# Side-chain edits in a minibinder against a Bacteroidales HEAT repeat protein

The target was a HEAT repeat domain-containing protein from Bacteroidales.

Target sequence: MNIGELLSQKINLPQIKSVVSWASGSGDNLNMLWGFARSDDRRTSVNALWVMTHLPETDAEWLLSLRDEMIDILLTETDTGKKRMLLHLLREQEYAVGDIRTDFLDYCMSKINSECESYAVRGYCIYAAYKMSRHFPELLSELEGHLYMMQYQPLSPGLKSALRQTKSKISKLKI

Starting binder: MTKQERIQALFAAILALFPKAGNVLQEYLDAIQALKSSGASEAAVRAKENEMFRTMGRHAEERRPLLDKLKAVKAEN

Modelled complex:
Amino acid sequence: MNIGELLSQKINLPQIKSVVSWASGSGDNLNMLWGFARSDDRRTSVNALWVMTHLPETDAEWLLSLRDEMIDILLTETDTGKKRMLLHLLREQEYAVGDIRTDFLDYCMSKINSECESYAVRGYCIYAAYKMSRHFPELLSELEGHLYMMQYQPLSPGLKSALRQTKSKISKLKI
Amino acid sequence: MTKQERIQALFAAILALFPKAGNVLQEYLDAIQALKSSGASEAAVRAKENEMFRTMGRHAEERRPLLDKLKAVKAEN
């Protein structure tokens, strides 16, 4: 099967998992997958990103190597599906003290209460903002301001969960 | 300065604005909690909340020019 042709079509979860099996553990195939994720063809790029969200932990180092590039793409992306997939991948990353992209931090903070953003995007932004902020009391205070104001927004079950979990984590750090 | 050094300097400049903003927001959060704990009216609590929200907006606007410059530097050939 031509992988590029498959990813250019409407596909289902079994087909996503077949592409995962083809890519996982192969540096050459993983790099081809990332090439598809950067395709100008929307269906190809969304499907490739969807495949990437299913990669097993054994590919985590490869995903980490793409973190800065994924951020750069995210910051100019307008497609909600691509934003959701990119943020899903970036939420799973770890952020050391020296790894804070302040443009990504500002982006995530700005989305928490954005009525123009989907609930899924807003939820992933909460998780990513926490991971970047957790080592800095002043960044946590900025995040808490955004979380506090969420009470004045309609919230999906996913946003309520993100809010509850993140408030709990912040409370534990302050002890 | 190289392109990368200019990008890193902008990251640092943007990052430096967050601790100042966070300290101000912590003061608002503490003040709001103190009002609630003392039994202040809903109107008094809401007024302080609105002050905090407007302040968060001002902090975002202070970061905007640096973020715009960062985007422009990244777009250079």
């Amino acid at each position: 099967m031509n992988i590029g042709e498959l990813l250019s079509q409407k596909i289902n979860l079994p087909q996503i998992k077949s592409v995962v099996s083809w890519a996982s553990g192969s540096g050459d195939n993983l790099n081809m997958l990332w090439g598809f994720a950067r395709s100008d063809d929307r269906r190809t790029s969304v499907n490739a990103l969807w495949v990437m969200t299913h990669l097993p932990e054994t590919d985590a180092e490869w995903l980490l190597s793409l973190r800065d590039e994924m951020i750069d793409i995210l910051l100019t992306e307008t497609d909600t599906g691509k934003k959701r997939m990119l943020l899903h991948l970036l939420r799973e990353q770890e952020y050391a003290v020296g790894d804070i992209r302040t443009d990504f931090l500002d982006y995530c903070m700005s989305k928490i209460n954005s009525e123009c953003e989907s609930y899924a995007v807003r939820g992933y932004c909460i998780y990513a903002a926490y991971k970047m902020s957790r080592h800095f009391p002043e960044l946590l205070s900025e995040l808490e301001g955004h979380l506090y104001m969420m009470q004045y927004q309609p919230l999906s079950p996913g946003l309520k969960s993100a809010l509850r979990q993140t408030k709990s984590k912040i409370s534990k750090l302050k002890i | 300065m190289t392109k990368q050094e200019r990008i890193q300097a902008l990251f640092a400049a943007i990052l430096a604005l967050f601790p100042k903003a966070g300290n101000v927001l912590q003061e608002y959060l503490d003040a709001i909690q103190a009002l609630k704990s003392s039994g202040a009216s809903e109107a008094a609590v809401r007024a302080k909340e609105n002050e905090m929200f407007r302040t968060m907006g001002r902090h975002a606007e202070e970061r905007r020019p640096l973020l715009d410059k960062l985007k422009a530097v990244k777009a250079e050939n």

All structures and binding effects described here were computed rather than measured.

## Round 1: Leu70→Asn

The starting binder was the first template, meaning the best design so far. Its Leu70, on helix 2, rested against target Asp103.

Asparagine here was predicted to be severely damaging and was discarded. The binder could no longer be placed reliably on the target. The polar amide was probably a poor substitute for leucine's nonpolar surface, and asparagine also favors helices less.

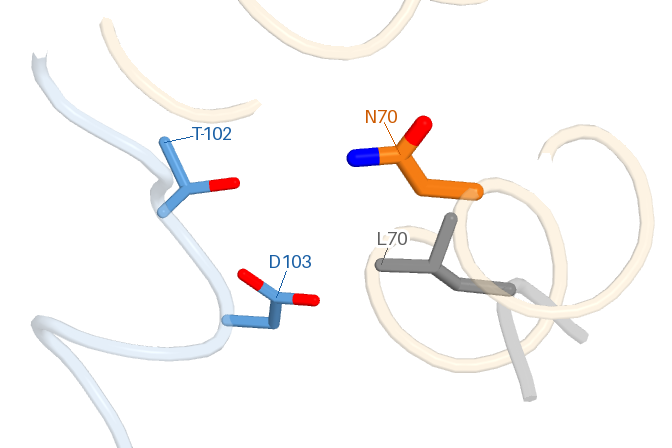
Binder Leu70→Asn beside target Thr102 and Asp103, with the old side chain gray, the new one orange and target residues blue. Throughout, dashed lines are the polar contacts of just the one model drawn; the text goes by what most predictions agree on, which may be fewer bonds.

## Round 2: Ala21→Gln/Ser37→Asp

Both edits lay on binder helix 1. Ala21 only grazed target Glu142, and Ser37 had no consistent partner on the target.

The pair was predicted to be advantageous and gave the new template. Gln21 still only brushed Glu142, and Asp37 stayed out of the interface. On helix 2, binder Phe53 gained packing against target Tyr148 and Tyr152, while target Met149 exchanged contact with binder Met52 for Met56. The edited residues' own contacts did not explain the gain, and neither edit could be credited alone.

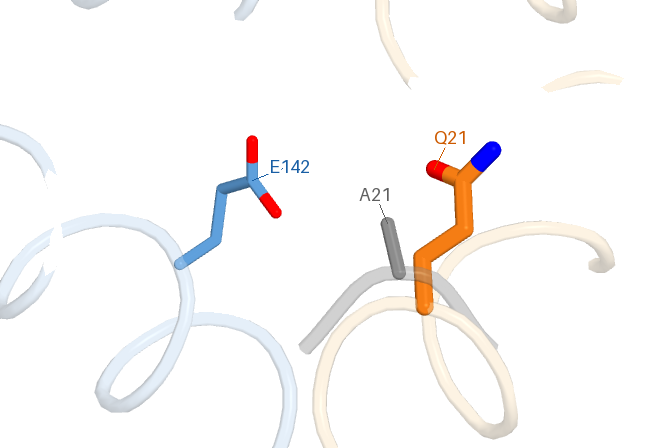
Binder Ala21→Gln near target Glu142.

## Round 3: Leu25→Arg/Gln26→Asn

On helix 1, binder Leu25 lay against target Ser141 and Glu142, while its neighbor Gln26 hydrogen-bonded to target Ser141 and Lys174.

Predicted to be highly damaging, these edits were dropped. No dependable model of the complex emerged. Arginine may have fitted poorly into leucine's space, or asparagine may have been too short to make glutamine's hydrogen bonds.

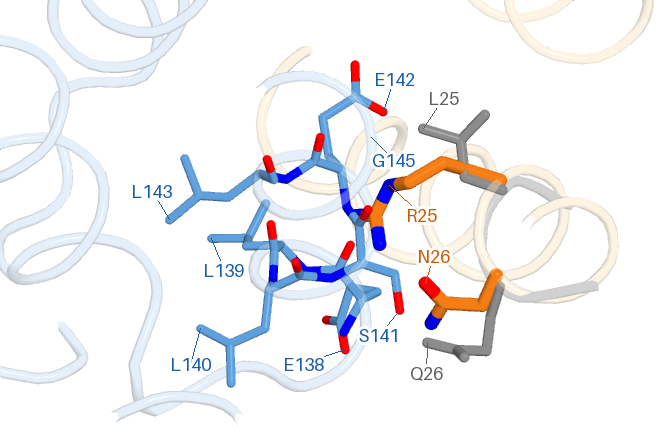
Binder Leu25→Arg/Gln26→Asn overlaid on the template's pose, near target Ser141, Glu142 and Gly145.

## Round 4: Gln26→Arg/Ala43→Glu

Binder Gln26, the partner of target Ser141 and Lys174, was edited together with Ala43, a helix 2 residue outside the interface.

The combination was predicted to be tolerated, with no clear gain, so the template stood. Arg26 kept a hydrogen bond to Ser141 and formed a salt bridge with target Glu144, but brought positive charge near Lys174. Attraction and repulsion may have offset each other. Binder Glu43 found no lasting partner on the target.

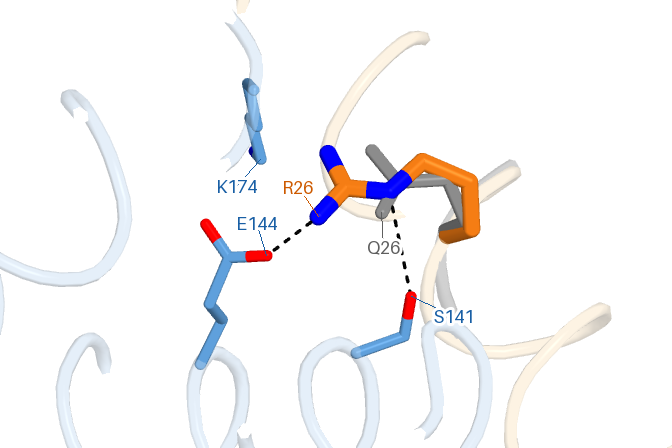
Binder Gln26→Arg with target Ser141, Glu144 and Lys174.

## Round 5: Arg46→Ala/Glu49→Phe

On helix 2, binder Arg46 leaned on target Tyr152. Binder Glu49 both packed against and hydrogen-bonded to target Tyr148 and Tyr152.

This pair was predicted to be severely damaging and was set aside. The binder's placement became uncertain. Phenylalanine cannot reproduce a carboxylate's hydrogen bonds to tyrosine hydroxyls, and alanine lacks arginine's long packing surface, so either loss could have been responsible.

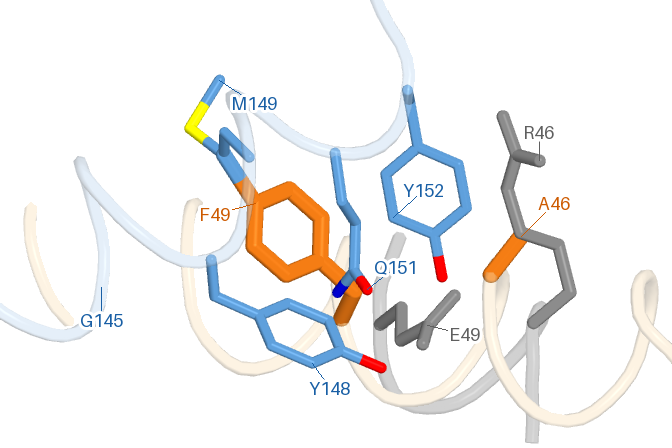
Binder Arg46→Ala/Glu49→Phe facing target Tyr148, Met149 and Tyr152.

## Round 6: Met52→Ala

Met52, on binder helix 2, sat against target Tyr148.

Trimming it to alanine was predicted to be strongly damaging, and methionine stayed. Ala52 made no consistent contact with the target. A methyl group was probably too short to reach the tyrosine, leaving a gap that methionine had filled.

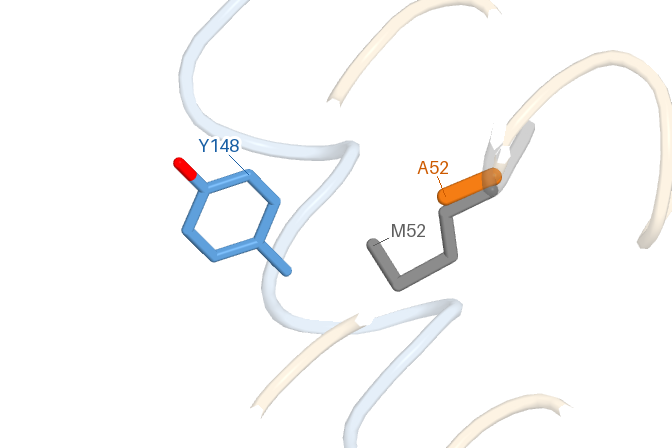
Binder Met52→Ala opposite target Tyr148.

## Round 7: Met56→Thr

One helical turn further on, binder Met56 stretched across target Gly145, His146 and Met149.

Threonine was predicted to be very damaging and was not adopted. The variant had no trustworthy binding geometry. Glycine leaves a hollow on a helix surface that a long side chain can cover. Short, β-branched threonine probably could not do so, and it also suits a helix less well.

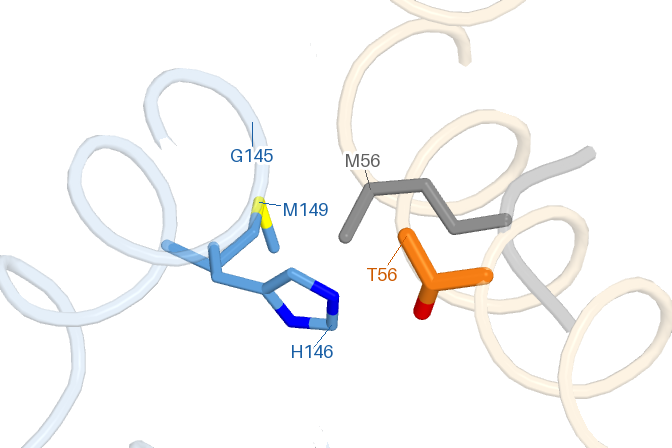
Binder Met56→Thr over target Gly145, His146 and Met149.

## Round 8: Leu25→Phe/Gln26→Leu

In the template, binder Leu25 touched target Ser141 and Glu142, and binder Gln26 made hydrogen bonds to target Ser141 and Lys174.

Together the edits were predicted to be heavily damaging, and neither was kept. Phe25 retained leucine's partners, but Leu26 merely skimmed target Ser141, Glu144 and Lys174. Binder Phe11, Phe18 and Pro19 also lost some packing, although helix 2 gained some. Removing the polar group at position 26 was a plausible cause, but the larger ring at 25 could also have shifted helix 1.

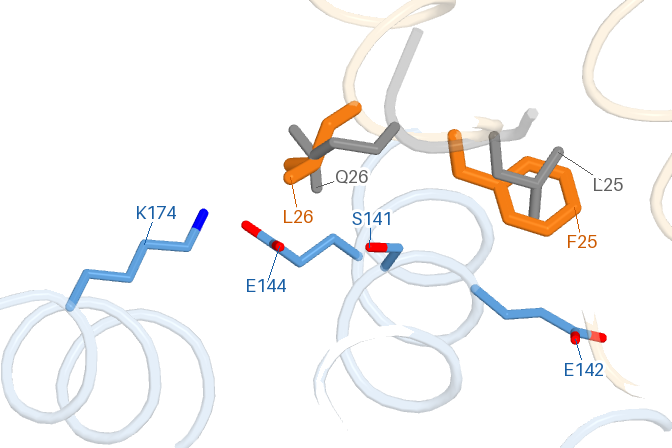
Binder Leu25→Phe/Gln26→Leu with target Ser141, Glu142, Glu144 and Lys174.

## Round 9: Met56→Thr/Arg63→His

Binder Met56 covered target Gly145, His146 and Met149. Further along helix 2, Arg63 formed salt bridges with target Asp106 and Glu142.

The double edit was predicted to be severely damaging, leaving the template unchanged. It yielded no reliable complex. Histidine, shorter and mostly neutral, would be unlikely to bridge those carboxylates. However, Thr56 alone had already been very damaging in the predictions, so the cost of His63 remained unknown.

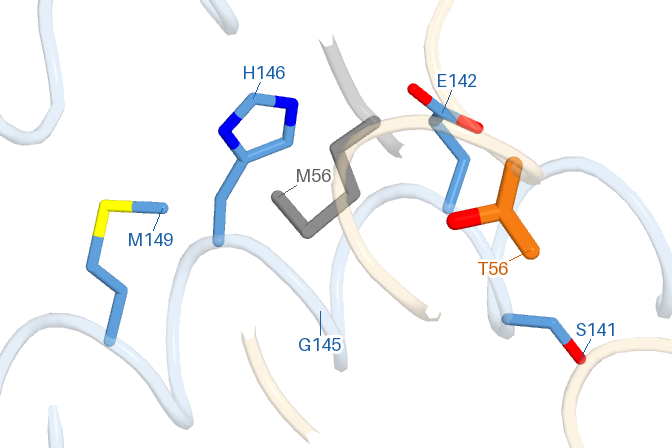
Binder Met56→Thr overlaid on the template's pose, near target Gly145, His146 and Met149.

## Round 10: Val45→Ile

Val45, on binder helix 2, had no persistent contact with the target.

Isoleucine was predicted to be tolerated, but offered no advantage and was not carried forward. It too stayed out of the interface, which probably explained why an extra carbon mattered so little.

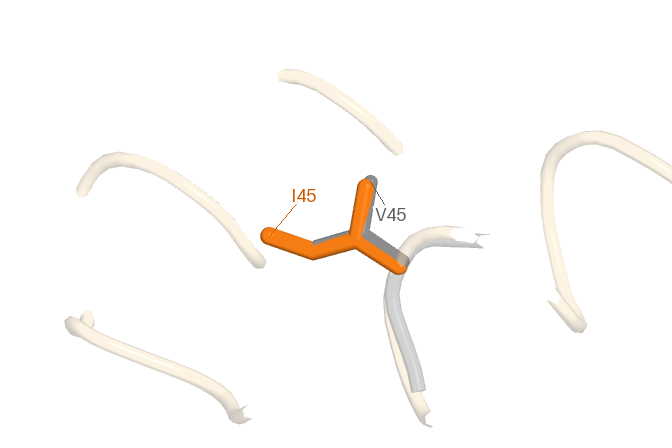
Binder Val45→Ile, with no target residue near enough to be shown.

## Round 11: Met56→His

This edit put a ring in place of binder Met56, the flexible chain lying on target Gly145, His146 and Met149.

The predicted effect was strongly damaging, so Met56 remained. His56 still touched Gly145 and His146 but missed Met149, and binder Phe53 lost its packing on target Tyr148. Taken with the threonine result, this suggested that the site needed a long, pliable, nonpolar side chain.

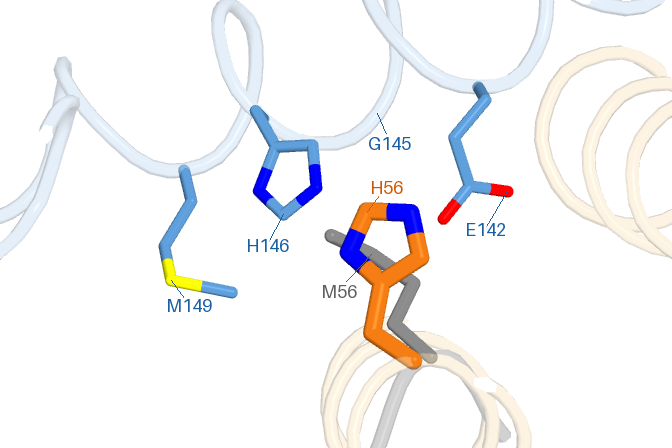
Binder Met56→His beside target Glu142, Gly145, His146 and Met149.

## Round 12: Gly22→Asn/Met52→Asn

Binder Gly22, on helix 1, lightly touched target Glu138 and Ser141, while binder Met52 lay against target Tyr148.

The two asparagines were predicted to be highly damaging and were discarded. The model could not settle on a binding position. Loss of methionine's packing was a likely contributor, given round 6, but the effect of Asn22 could not be separated from it.

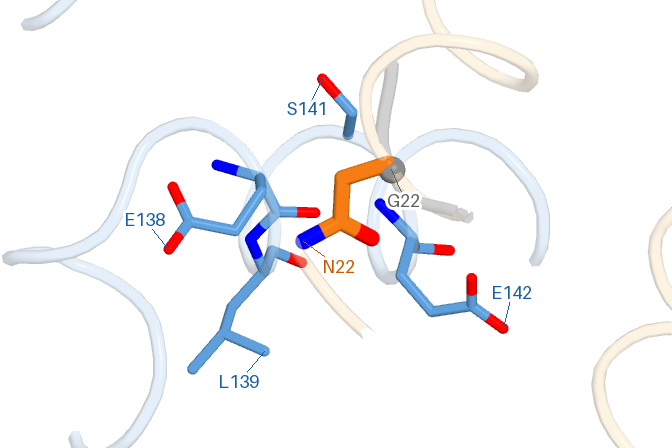
Binder Gly22→Asn overlaid on the template's pose, near target Glu138, Leu139, Ser141 and Glu142.

## Round 13: Pro19→Leu

Pro19 sat within binder helix 1 and packed against target Glu138.

Leucine was predicted to be advantageous, and this variant became the template. Leu19 kept the Glu138 contact and also reached target Phe136 and Leu139. Binder Leu15 joined it on those nonpolar residues, and binder Phe18 gained contact with target Asp106. Elsewhere, binder Leu29 left target Tyr148, and binder Lys74 lost its salt bridge to target Asp103.

The gain probably came from a more complete hydrophobic cluster. Replacing proline also restored a backbone NH group, which may have steadied the helix.

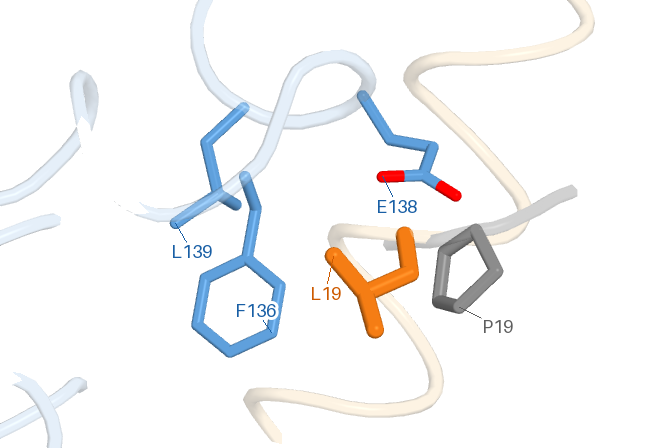
Binder Pro19→Leu with target Phe136, Glu138 and Leu139.

## Round 14: Phe11→Trp/Phe18→Trp

On helix 1, binder Phe11 packed against target Arg101 and Asp103 and made a backbone hydrogen bond to Thr102. Binder Phe18 nestled among target Leu105, Asp106, Met109, Leu139 and Glu142.

Enlarging both rings was predicted to be tolerated, without displacing the template. Trp11 rested on Thr102 and hydrogen-bonded to the backbone of target Ile100, while Trp18 exchanged Met109 for Thr102. Binder Arg64 and Lys74 gained salt bridges, but binder Leu15 lost packing and His59 lost a hydrogen bond to target Glu142. These changes may have roughly balanced.

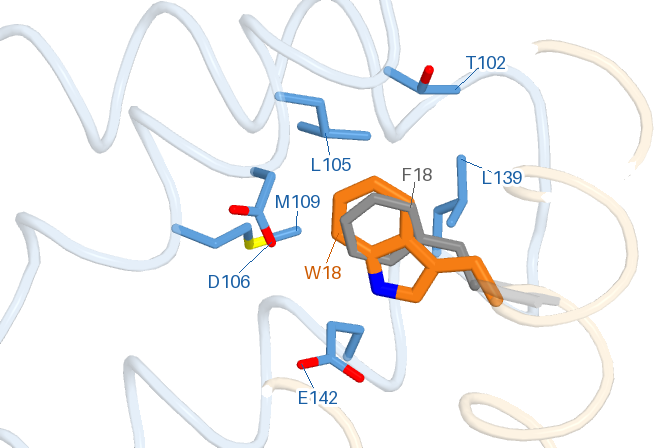
Binder Phe18→Trp among target Thr102, Leu105, Asp106, Met109, Leu139 and Glu142.

## Round 15: Leu19→Val/Gly22→Asn

Binder Leu19 contacted target Phe136, Glu138 and Leu139. A turn away, binder Gly22 only brushed target Glu138, Ser141 and Glu142.

The pair was predicted to be damaging and was not kept. Val19 reached only Glu138, while Asn22 hydrogen-bonded to the backbone of Glu138 and Ser141. Among other shifts, binder Phe53 lost contact with target Tyr148 and Tyr152. Valine was probably too short for the hydrophobic cluster, although asparagine may also have nudged the binder out of position.

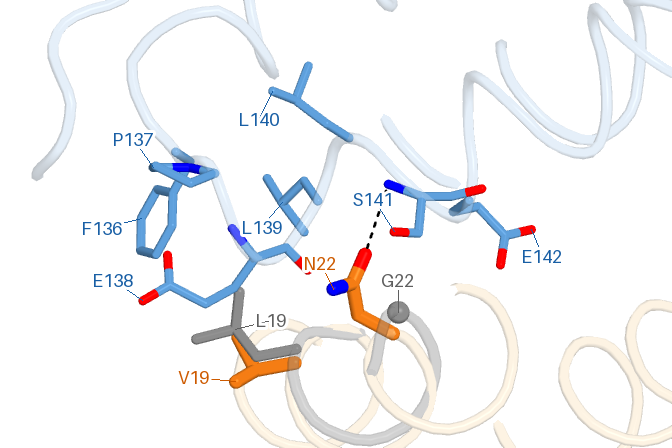
Binder Leu19→Val/Gly22→Asn near target Phe136, Glu138, Leu139 and Ser141.

## Round 16: Leu25→Tyr/Phe53→Tyr

Binder Leu25 now rested on target Glu142, and Phe53 on binder helix 2 lay against target Tyr148, Met149 and Tyr152.

Tyrosines at both sites were predicted to be tolerated, and the template was retained. Tyr25 added contact with target Ser141, whereas Tyr53 kept only Met149. Binder Leu29 and Met52 gained packing around target Gly145, perhaps offsetting losses that included binder Gln26's hydrogen bond to Ser141. Position 25 could thus hold a ring, which pointed tentatively to Leu26 as the problem in round 8.

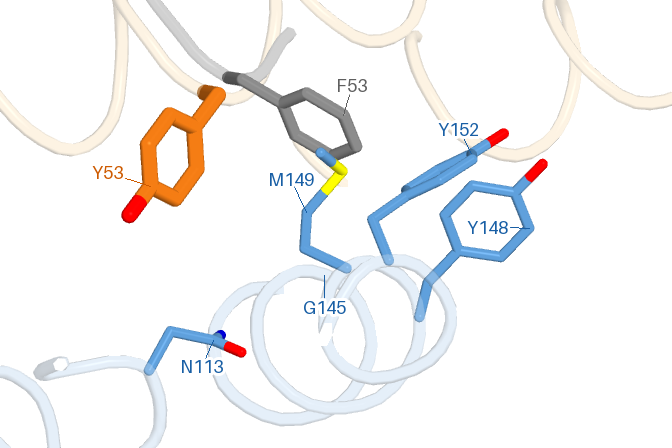
Binder Phe53→Tyr facing target Tyr148, Met149 and Tyr152.

## Round 17: Leu19→Tyr/Gly22→Asn

Tyrosine replaced binder Leu19, which touched target Phe136, Glu138 and Leu139. Asparagine replaced binder Gly22, which grazed target Glu138, Ser141 and Glu142.

This combination was predicted to be damaging and was dropped. Tyr19 kept Glu138 and Leu139, but both it and binder Leu15 were out of contact with Phe136. Asn22 packed closely and hydrogen-bonded to the backbone of Ser141 and Glu142, while binder Met52 and Phe53 lost target Tyr148. The added hydrogen bonds apparently did not repay the lost packing. Since Asn22 was never tried alone, either edit could have been responsible.

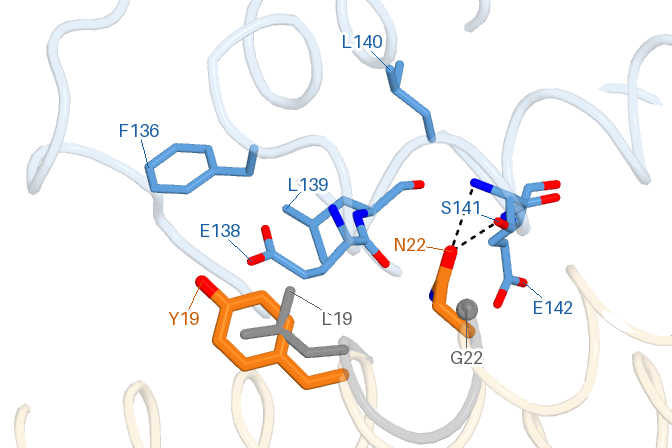
Binder Leu19→Tyr/Gly22→Asn near target Phe136, Glu138, Leu139, Ser141 and Glu142.

## Round 18: Phe18→Lys

Binder Phe18 occupied a mixed site on the target, formed by nonpolar Leu105, Met109 and Leu139 and acidic Asp106 and Glu142.

Lysine was predicted to be tolerated but no better, so phenylalanine stayed. Lys18 packed against both leucines and formed salt bridges with Asp106 and Glu142. The Met109 contact disappeared, as did binder His59's hydrogen bond to Glu142. Lysine's hydrocarbon stem and charged tip probably suited the two parts of this site well enough to replace the ring.

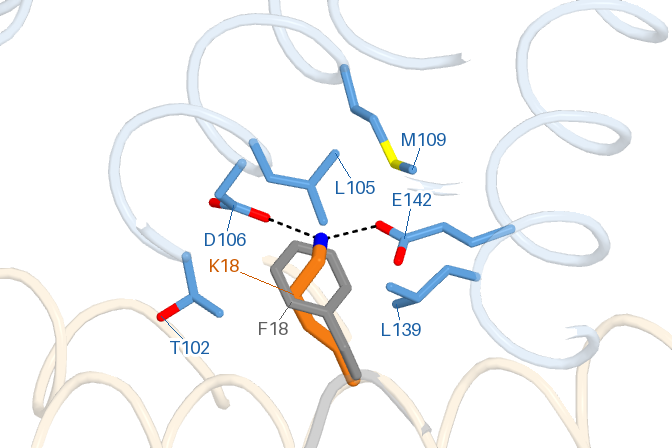
Binder Phe18→Lys among target Leu105, Asp106, Met109, Leu139 and Glu142.

## The final template

The best design was that of round 13, carrying Pro19→Leu/Ala21→Gln/Ser37→Asp. Relative to the starting binder, these edits together were predicted to be highly advantageous, and the interface was modelled with confidence.

Final binder: MTKQERIQALFAAILALFLKQGNVLQEYLDAIQALKDSGASEAAVRAKENEMFRTMGRHAEERRPLLDKLKAVKAEN

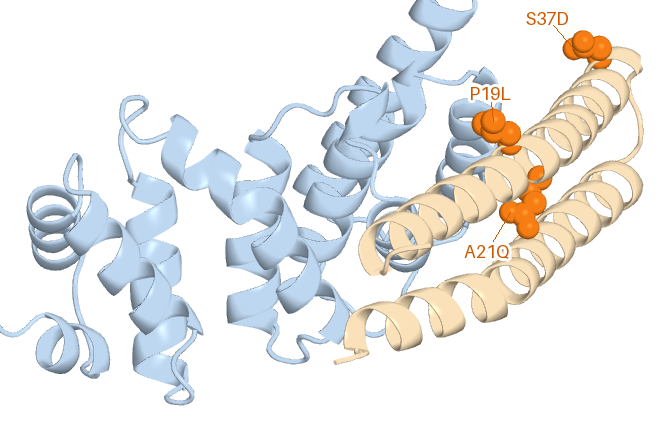
The whole final complex, with the target pale blue, the binder pale orange and the side chains changed by Pro19→Leu/Ala21→Gln/Ser37→Asp as orange spheres.

## What this target wanted from a binder

The predictions favored nonpolar side chains of suitable reach on both binder helices. Single edits gave the clearest evidence, supporting leucine at 19 against target Phe136 and Leu139, methionine at 52 against target Tyr148, methionine at 56 over target Gly145 and His146, and leucine at 70 against target Asp103.

Paired edits, though less conclusive, favored a long hydrogen-bonding side chain at binder position 26 near target Ser141, and binder Arg46 and Glu49 beside the target's tyrosines. Binder Gln21 and Asp37 were favored together, for unclear reasons. Binder Arg63 matched target Asp106 and Glu142 in charge, but its contribution was never isolated. There was more freedom at binder position 18, which accepted an aromatic ring or lysine, and larger aromatics at 11, 25 and 53 were tolerated in the pairs tried.

The predictions argued against shorter or polar replacements at binder positions 52, 56 and 70, and against combining asparagine at 22 with valine or tyrosine at 19. In those combinations, new hydrogen bonds appeared to be worth less than the nonpolar packing that was lost.